# Reading a Nanobody Interface on the Mut7-C RNAse Domain-Containing Protein

Target, the Mut7-C RNAse domain-containing protein, numbered sequentially: MGNQAKFIADGMLGKIARWLRLMGYDVEYSKDISDNHLIDRARSSNRVLLTKDFELYRRARLKGVQAVYLRGSCLEEDLAQLARLNYITLKVDLKRTRCPLCNGSLREIGRFEAAKYVSPEIVEVHERFWICSKCGKVYWIGKHWISIQERLHEARKLLSSSNSR

Starting binder, a nanobody, also numbered sequentially: QVQLVETGGGLVQAGGSLRLSCAASGNVSNINLMGWYRQAPGKQRELVAAITIIGSTNYADSVQGRFTISRDNAKNAVYLQMNSLTPEDTAVYFCNAFKGSGSFLGDTYDYWGQGTQVTVSS

Predicted structure:
Amino acid sequence: MGNQAKFIADGMLGKIARWLRLMGYDVEYSKDISDNHLIDRARSSNRVLLTKDFELYRRARLKGVQAVYLRGSCLEEDLAQLARLNYITLKVDLKRTRCPLCNGSLREIGRFEAAKYVSPEIVEVHERFWICSKCGKVYWIGKHWISIQERLHEARKLLSSSNSR
Amino acid sequence: QVQLVETGGGLVQAGGSLRLSCAASGNVSNINLMGWYRQAPGKQRELVAAITIIGSTNYADSVQGRFTISRDNAKNAVYLQMNSLTPEDTAVYFCNAFKGSGSFLGDTYDYWGQGTQVTVSS
Repeated sequence: MGNQAKFIADGMLGKIARWLRLMGYDVEYSKDISDNHLIDRARSSNRVLLTKDFELYRRARLKGVQAVYLRGSCLEEDLAQLARLNYITLKVDLKRTRCPLCNGSLREIGRFEAAKYVSPEIVEVHERFWICSKCGKVYWIGKHWISIQERLHEARKLLSSSNSR
Repeated sequence: QVQLVETGGGLVQAGGSLRLSCAASGNVSNINLMGWYRQAPGKQRELVAAITIIGSTNYADSVQGRFTISRDNAKNAVYLQMNSLTPEDTAVYFCNAFKGSGSFLGDTYDYWGQGTQVTVSS
């Protein structure tokens, strides 16, 4: 944890950024950030630049910026690539999760505090809630959680599959 | 489905003020972010100001110090006080609401108003 990488993702990698934040990683992302600003920000903040644009990757490397050219055809392959390169561990610990929308820290809250932000219908059905300290988004474990676990499982299978033949 | 209705646009002389209002109706739970964008003729739509459900704000550099965004969570409404207006502020102003499901990595949705014309005469 003391040597955990920080990332900056190019504008086409919004989904990857959200998944990495869920997994506890500090990821900067802006949909409309220019290539030059991405490289400058990655350098000044000591972040690994993530991109599917080979020319951006090459320019970043020439300027001494640590970068990963993501090669996957799907999310699971990209996550497996990052894990194979030892940048990430493919797991979610909700004590360490960052806000998928804004990268802020999350804290767990009770139903009473959650009721200020979410409908009574949701508050009555769910027991655990998290709020982002930066943007105020409230989260709970819902129907998508099973899908998230299945996709992480698929990424782990791809990581453990070293058969390149 | 969320509907957004803007009011408060119009014609004003340079140096004047306007207050825009936008109210959300329909399925208004979990509207995390509300804000204002504008589009001048021949230009791209740009962010003017945004405010989160916990009150954190973000302003475009061009309006910082002149415009103030505020939000009434009980009414699901957002307001933009525009002071010291100049002709460069002339545009159609659009209300925006961003809504996400509360599930981690759940679906997200953007909703837009029809827009209201602000015209600043010299």

Every structure here, and every rise, fall or tie in binding, is a computed estimate and not a measurement.

## Variant 1: I54R + F98G + F104I

This variant carried one edit in CDR2 (I54R) and two in CDR3 (F98G, F104I). Predicted affinity fell against the reference, meaning the best design so far, which here was the starting nanobody. In the reference, binder I54 packed on target Y117, C135 and G136, and F98 on L101. F104 filled a pocket lined by L22, L94, L106, W130, Y139, W140, I141 and W145. The variant's own pose was too uncertain to read. Losing an aromatic ring from that pocket may have contributed, but the three edits cannot be separated. The reference was unchanged.

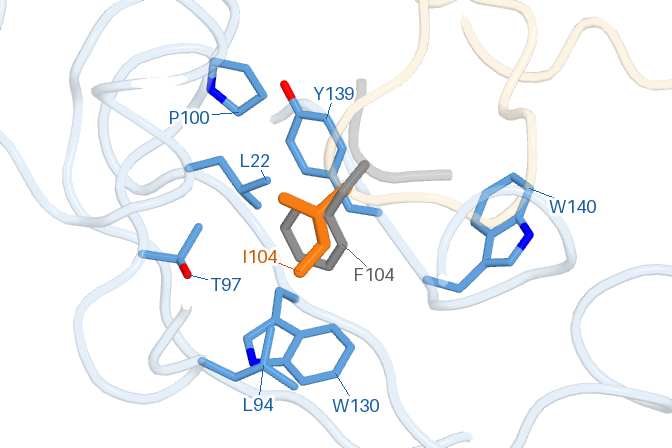
Close-up of F104I, with the old side chain in gray, the new one in orange and target residues including L22, L94, W130 and Y139 in blue. Each close-up shows one of several predicted models, with close polar atoms joined by dashes; a bond that most other predictions lack is treated as absent in the text.

## Variant 2: N32R + F98A + L105N

Here CDR1 took N32R, while CDR3 took F98A and L105N. The combination was predicted to impair binding, and the reference stayed as it was. The N32 side chain had hydrogen-bonded to the backbone of target K137 and packed on that residue; F98 had touched L101. L105 had sat against R18, W19, L22, P100 and I148. No dependable pose emerged for the variant. One plausible problem is charge: R32 would place a positive side chain near the positive K137.

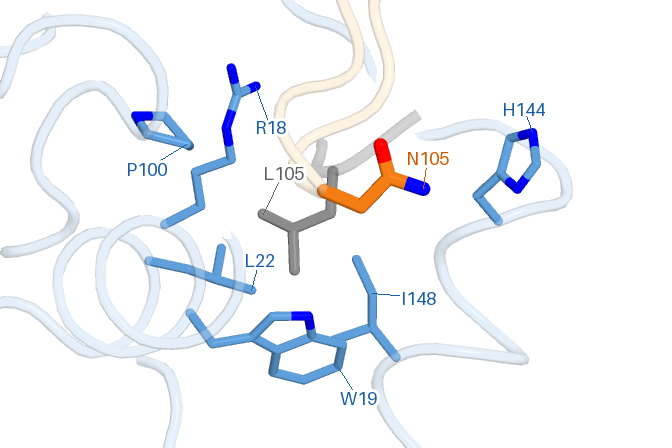
Close-up of L105N, with target residues R18, W19, L22, P100, H144 and I148 drawn.

## Variant 3: F104V + L105Y + D107G

All three edits fell in CDR3. Together they were expected to hurt binding, so none was carried forward. F104 and L105 were the reference's two large nonpolar contacts, F104 in the pocket around W130 and W145, L105 against W19 and L22. D107 had no steady contact with the target. The new placement could not be trusted. Valine is much smaller than phenylalanine and would probably fill the pocket less well, though the share owed to each edit is unknown.

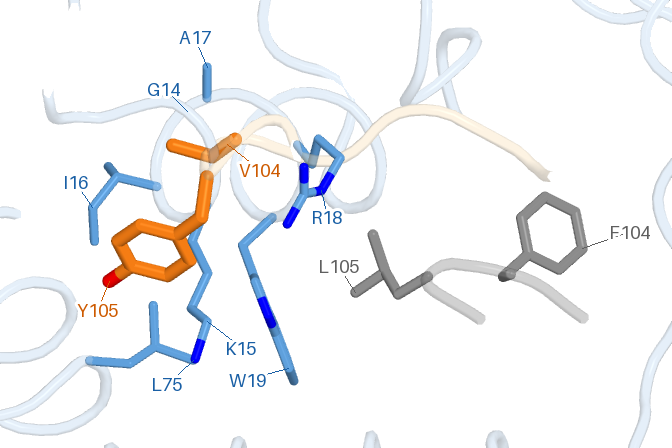
Close-up of F104V and L105Y laid onto the earlier design's pose, with target residues including K15, R18, W19 and L75 drawn.

## Variant 4: F104H

This variant made a single edit, F104H in CDR3. It was predicted to diminish binding, and this time the loss belonged to one position. The phenylalanine had packed among target residues that are mostly nonpolar or aromatic, including L22, L106, W130 and W145. Histidine keeps a ring, but a more polar one, which probably suits such surroundings less. Its actual contacts remained unresolved, and F104 stayed in the reference.

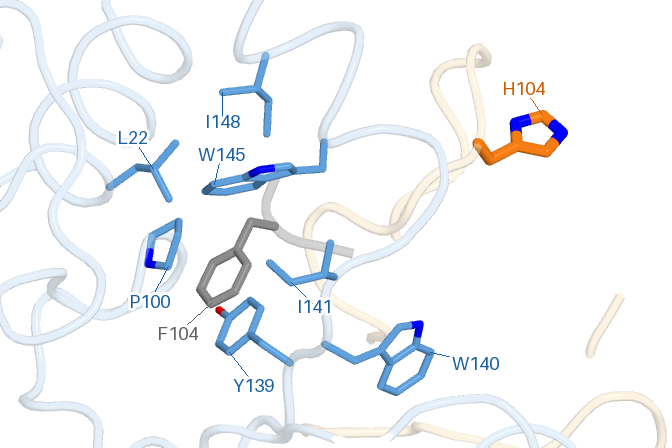
Close-up of F104H laid onto the earlier design's pose, with target residues including L22, P100, Y139 and W145 drawn.

## Variant 5: G100E + F104Y + L105I

Three neighboring parts of CDR3 changed: G100E, F104Y and L105I. The variant was predicted to destabilize the complex, and the reference held. G100 had used its backbone to hydrogen-bond with target K137, while F104 and L105 supplied the nonpolar packing described above. With no reliable pose, the fate of those contacts is open. Tyrosine adds a polar hydroxyl to the ring, a possible cost in a largely nonpolar pocket, but the other edits may have mattered as much.

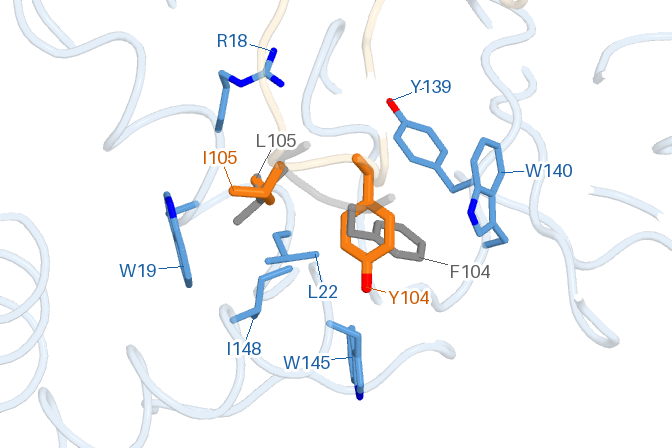
Close-up of F104Y and L105I, with target residues including R18, W19, L22, Y139 and W145 drawn.

## Variant 6: G102A + S103A + L105G

CDR3 was edited again, with G102A, S103A and L105G. Predicted affinity fell, and the starting design remained the reference. G102 had paired backbone to backbone with target W140, S103 had packed on H144, and L105 had covered W19, L22 and their neighbors. The modelled pose was not firm enough to show what replaced them. Glycine has no side chain with which to replace leucine's packing, a likely but unisolated part of the loss.

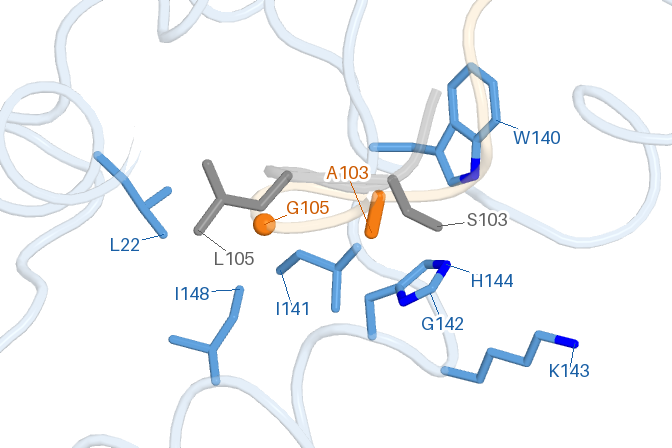
Close-up of L105G and S103A, with target residues including L22, W140, H144 and I148 drawn.

## Variant 7: N32F + T52L + D107T

This variant combined N32F in CDR1, T52L in CDR2 and D107T in CDR3. It was predicted to boost binding greatly, and all three edits entered the reference. F32 gave up N32's hydrogen bond to the K137 backbone but packed on target L101 as well as K137. L52 still packed on C135, and T107 made only marginal contact with K137. Elsewhere, S29 gained contacts with V118 and S119, while I54 lost Y117, F98 lost L101 and S101 lost its backbone hydrogen bond to K137. The larger nonpolar surface of F32 may have helped, though the gain belongs to the set.

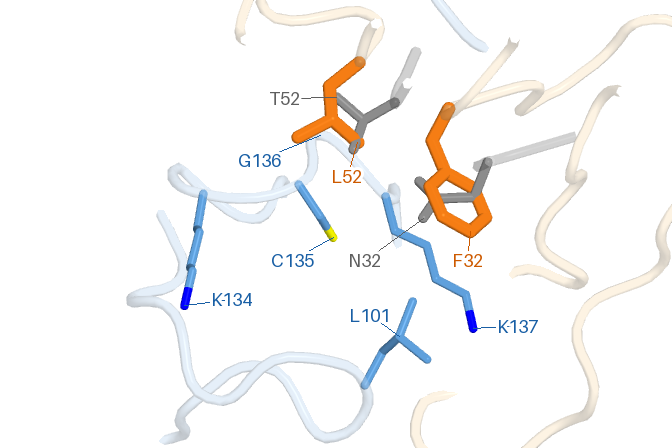
Close-up of N32F and T52L, with target residues L101, K134, C135, G136 and K137 drawn.

## Variant 8: L33R

A single CDR1 edit, L33R, was tested on the updated reference. It was predicted to improve binding and was carried forward. Neither L33 nor R33 had a steady contact with the target, so the interface does not explain the gain.

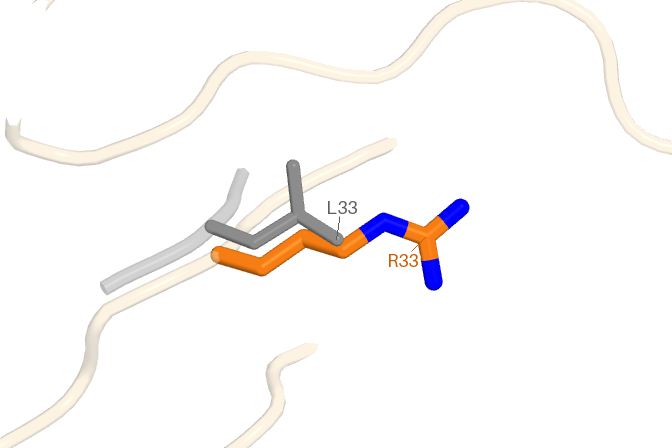
Close-up of L33R, where no target residue is close enough to be drawn.

## Variant 9: L52T + I53K + G102K

Two CDR2 edits, L52T and I53K, were joined by G102K in CDR3. Predicted affinity fell sharply, leaving the reference with L52, I53 and G102. L52 had packed on target C135, I53 on Y117 and G136, and G102 had shared its backbone hydrogen bond with W140. The variant gave no trustworthy pose. Replacing glycine with long, charged lysine could crowd that close backbone pairing, but the edits were not tested apart here.

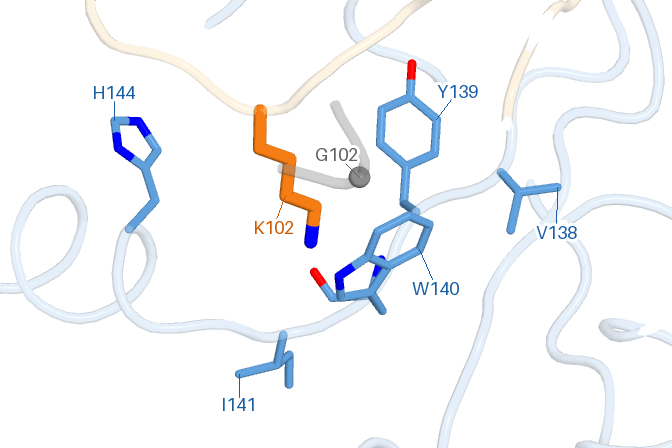
Close-up of G102K laid onto the earlier design's pose, with target residues V138, Y139, W140, I141 and H144 drawn.

## Variant 10: S29A + F104Q + T108V

S29A changed CDR1; F104Q and T108V changed CDR3. The trio was predicted to impair binding severely, and the reference was kept. The S29 side chain had hydrogen-bonded to the backbone of target S119, and T108 had hydrogen-bonded to K137. F104 still occupied its pocket, now also touching T97. Where the new side chains settled is unclear. Alanine and valine cannot make side-chain hydrogen bonds, and glutamine is polar where phenylalanine was not, so each edit could have cost something.

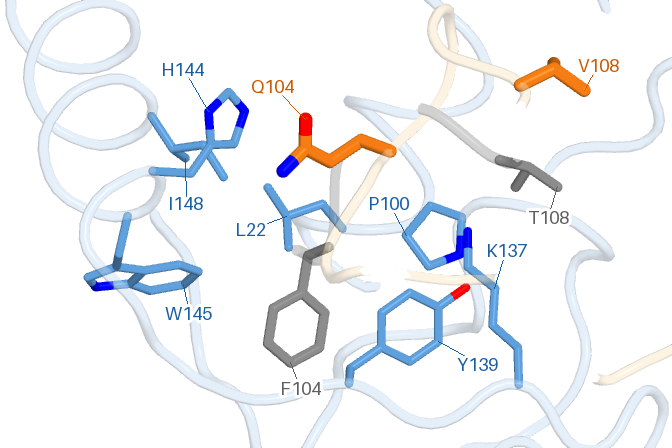
Close-up of F104Q and T108V laid onto the earlier design's pose, with target residues including L22, K137, Y139 and W145 drawn.

## Variant 11: S29G + I53F + L105I

The edits were S29G in CDR1, I53F in CDR2 and L105I in CDR3. Binding was predicted to drop by a large margin, so the reference stood. This pose was readable. G29 kept only a faint contact with target S119, and F53 moved from Y117 and G136 to K116 and Y117. I105 held W19 and I148 but lost R18, L22 and P100. N30 also lost its hydrogen bond to the V138 backbone. Isoleucine's different branching may fit L105's site poorly, but the loss is shared among the edits.

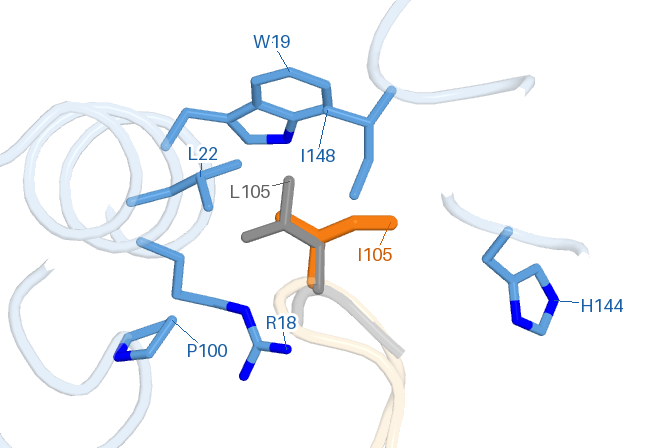
Close-up of L105I, with target residues R18, W19, L22, P100, H144 and I148 drawn.

## Variant 12: N30S

Only N30S, in CDR1, was changed. This one edit was predicted to destabilize the complex strongly, and N30 was retained. S30 kept the backbone-to-backbone hydrogen bond with target Y117 but lost its packing on V118 and V138 and its side-chain hydrogen bond to the V138 backbone. S29's hydrogen bond to the S119 backbone disappeared too. Serine's shorter side chain probably cannot reach what asparagine reached.

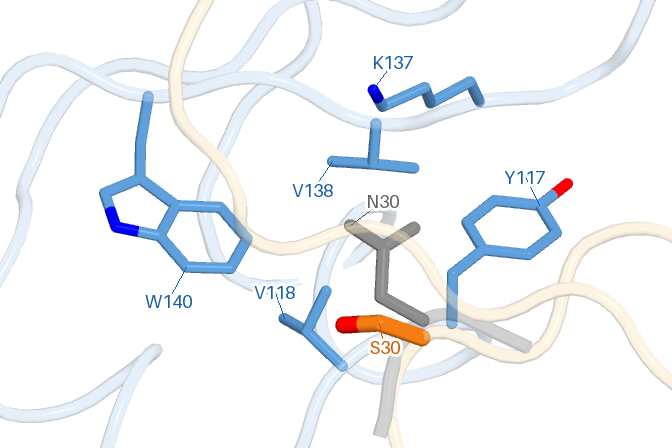
Close-up of N30S, with target residues Y117, V118, K137, V138 and W140 drawn.

## Variant 13: I54V + T108D + Y109T

This variant paired I54V in CDR2 with T108D and Y109T in CDR3. Predicted affinity rose, and all three edits joined the reference. V54 kept target C135 but let go of K134. D108 packed on K137 and formed a salt bridge with it, replacing T108's hydrogen bond. Position 109 had no steady contact before or after, and F104 gained P100. The opposite charges of D108 and K137 offer a sensible reason, though not an isolated one.

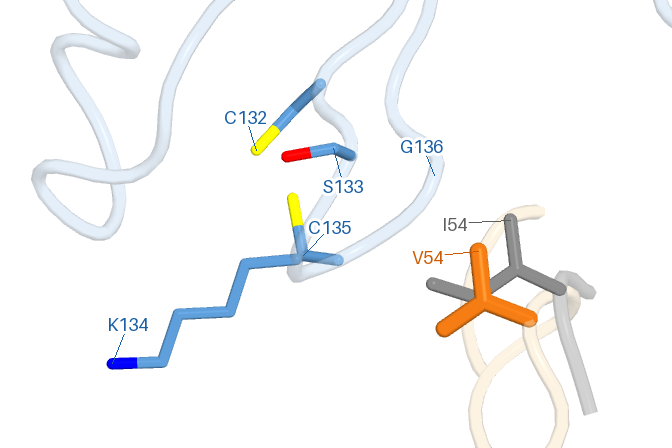
Close-up of I54V, with target residues C132, S133, K134, C135 and G136 drawn.

## Variant 14: L52T

L52T was now tried alone in CDR2. Predicted affinity was essentially unchanged, and the reference kept L52. T52 still packed on target C135, V54 added G136, and the S56 side chain gained a hydrogen bond to the K134 backbone. These small additions may have offset the loss of leucine's nonpolar bulk.

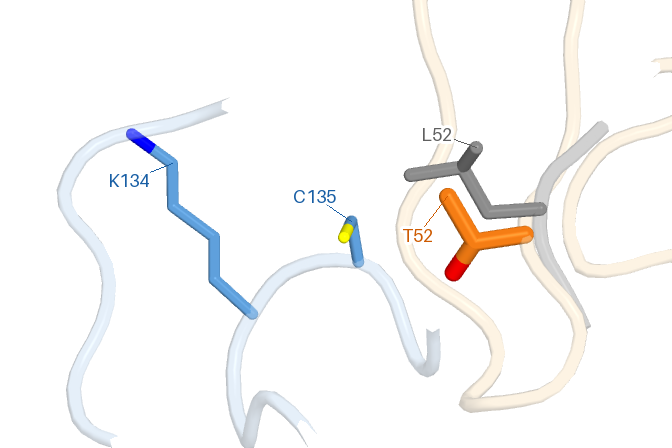
Close-up of L52T, with target residues K134 and C135 drawn.

## Variant 15: F32L + G102V + L105Y

F32L in CDR1 was combined with G102V and L105Y in CDR3. The result was predicted to diminish binding heavily, and no edit was kept. F32 had packed on target L101, C135 and K137; G102 had held W140 through its backbone, and L105 had covered the W19 and L22 region. The new arrangement was not resolved with confidence. Tyrosine is bulkier and more polar than leucine, a possible misfit at 105, but blame cannot be divided.

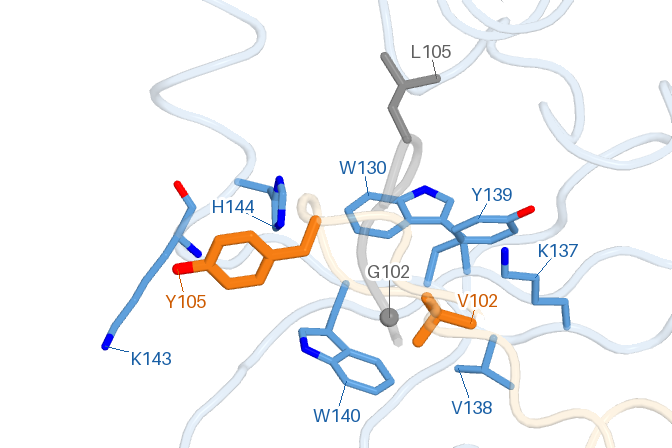
Close-up of L105Y and G102V laid onto the earlier design's pose, with target residues including W130, V138, Y139 and W140 drawn.

## Variant 16: S103F + F104V + D108H

Three CDR3 edits were made: S103F, F104V and D108H. Together they were expected to hurt binding badly, and the reference survived intact. S103 had packed on target H144, F104 had filled its pocket, and D108 had bridged to K137. No pose was secure enough to compare. Histidine lacks aspartate's negative charge, so the salt bridge would probably be lost, alongside any cost from the other two edits.

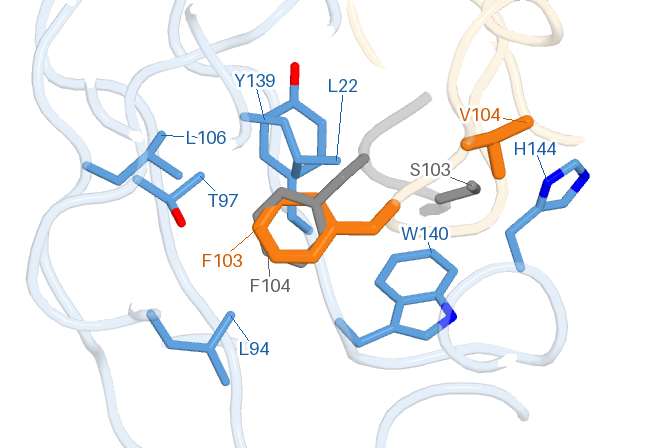
Close-up of F104V and S103F, with target residues including L22, L94, Y139, W140 and H144 drawn.

## The final design

The best design was the reference set at variant 13. It carries N32F, L33R, T52L, I54V, D107T, T108D and Y109T, and its predicted affinity is far above that of the start.

Final binder: QVQLVETGGGLVQAGGSLRLSCAASGNVSNIFRMGWYRQAPGKQRELVAAILIVGSTNYADSVQGRFTISRDNAKNAVYLQMNSLTPEDTAVYFCNAFKGSGSFLGTDTDYWGQGTQVTVSS

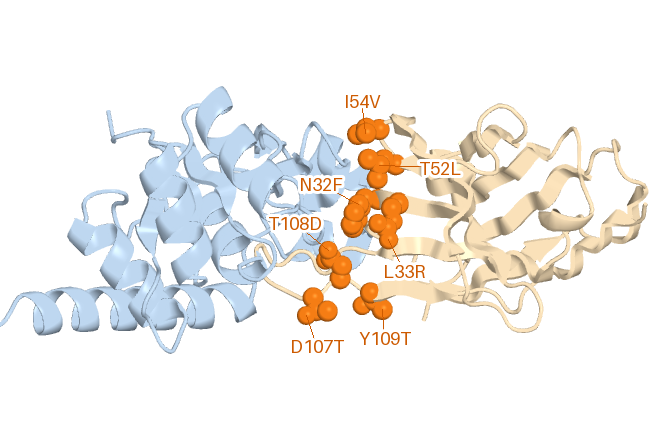
The whole final complex, with the target in pale blue, the binder in pale orange and the side chains that differ from the start as orange spheres.

## What this target wants from a binder

The predictions favor a nonpolar, aromatic side chain at binder position 104, in the pocket formed by target residues such as L22, L106, W130 and W145. Isoleucine, valine, histidine, tyrosine and glutamine all accompanied losses, and histidine did so alone. Leucine is favored at 105, against W19, L22 and I148; asparagine, tyrosine, isoleucine and glycine all fared worse, though always alongside other edits.

N30 has the clearest support in CDR1, since the shorter serine alone was costly. S29, which hydrogen-bonds to the S119 backbone, looks worth keeping, but its replacements were never tested alone. Phenylalanine at 32 is favored near L101 and K137, again from combined edits.

Near K137, a negative side chain at 108 is a reasonable choice, while arginine at 32 came with a loss. Glycine at 102 is the safer option beside W140, since alanine, lysine and valine all appeared in weaker variants. Position 52 tolerates leucine or threonine. R33 is favored too, for reasons the contacts do not reveal.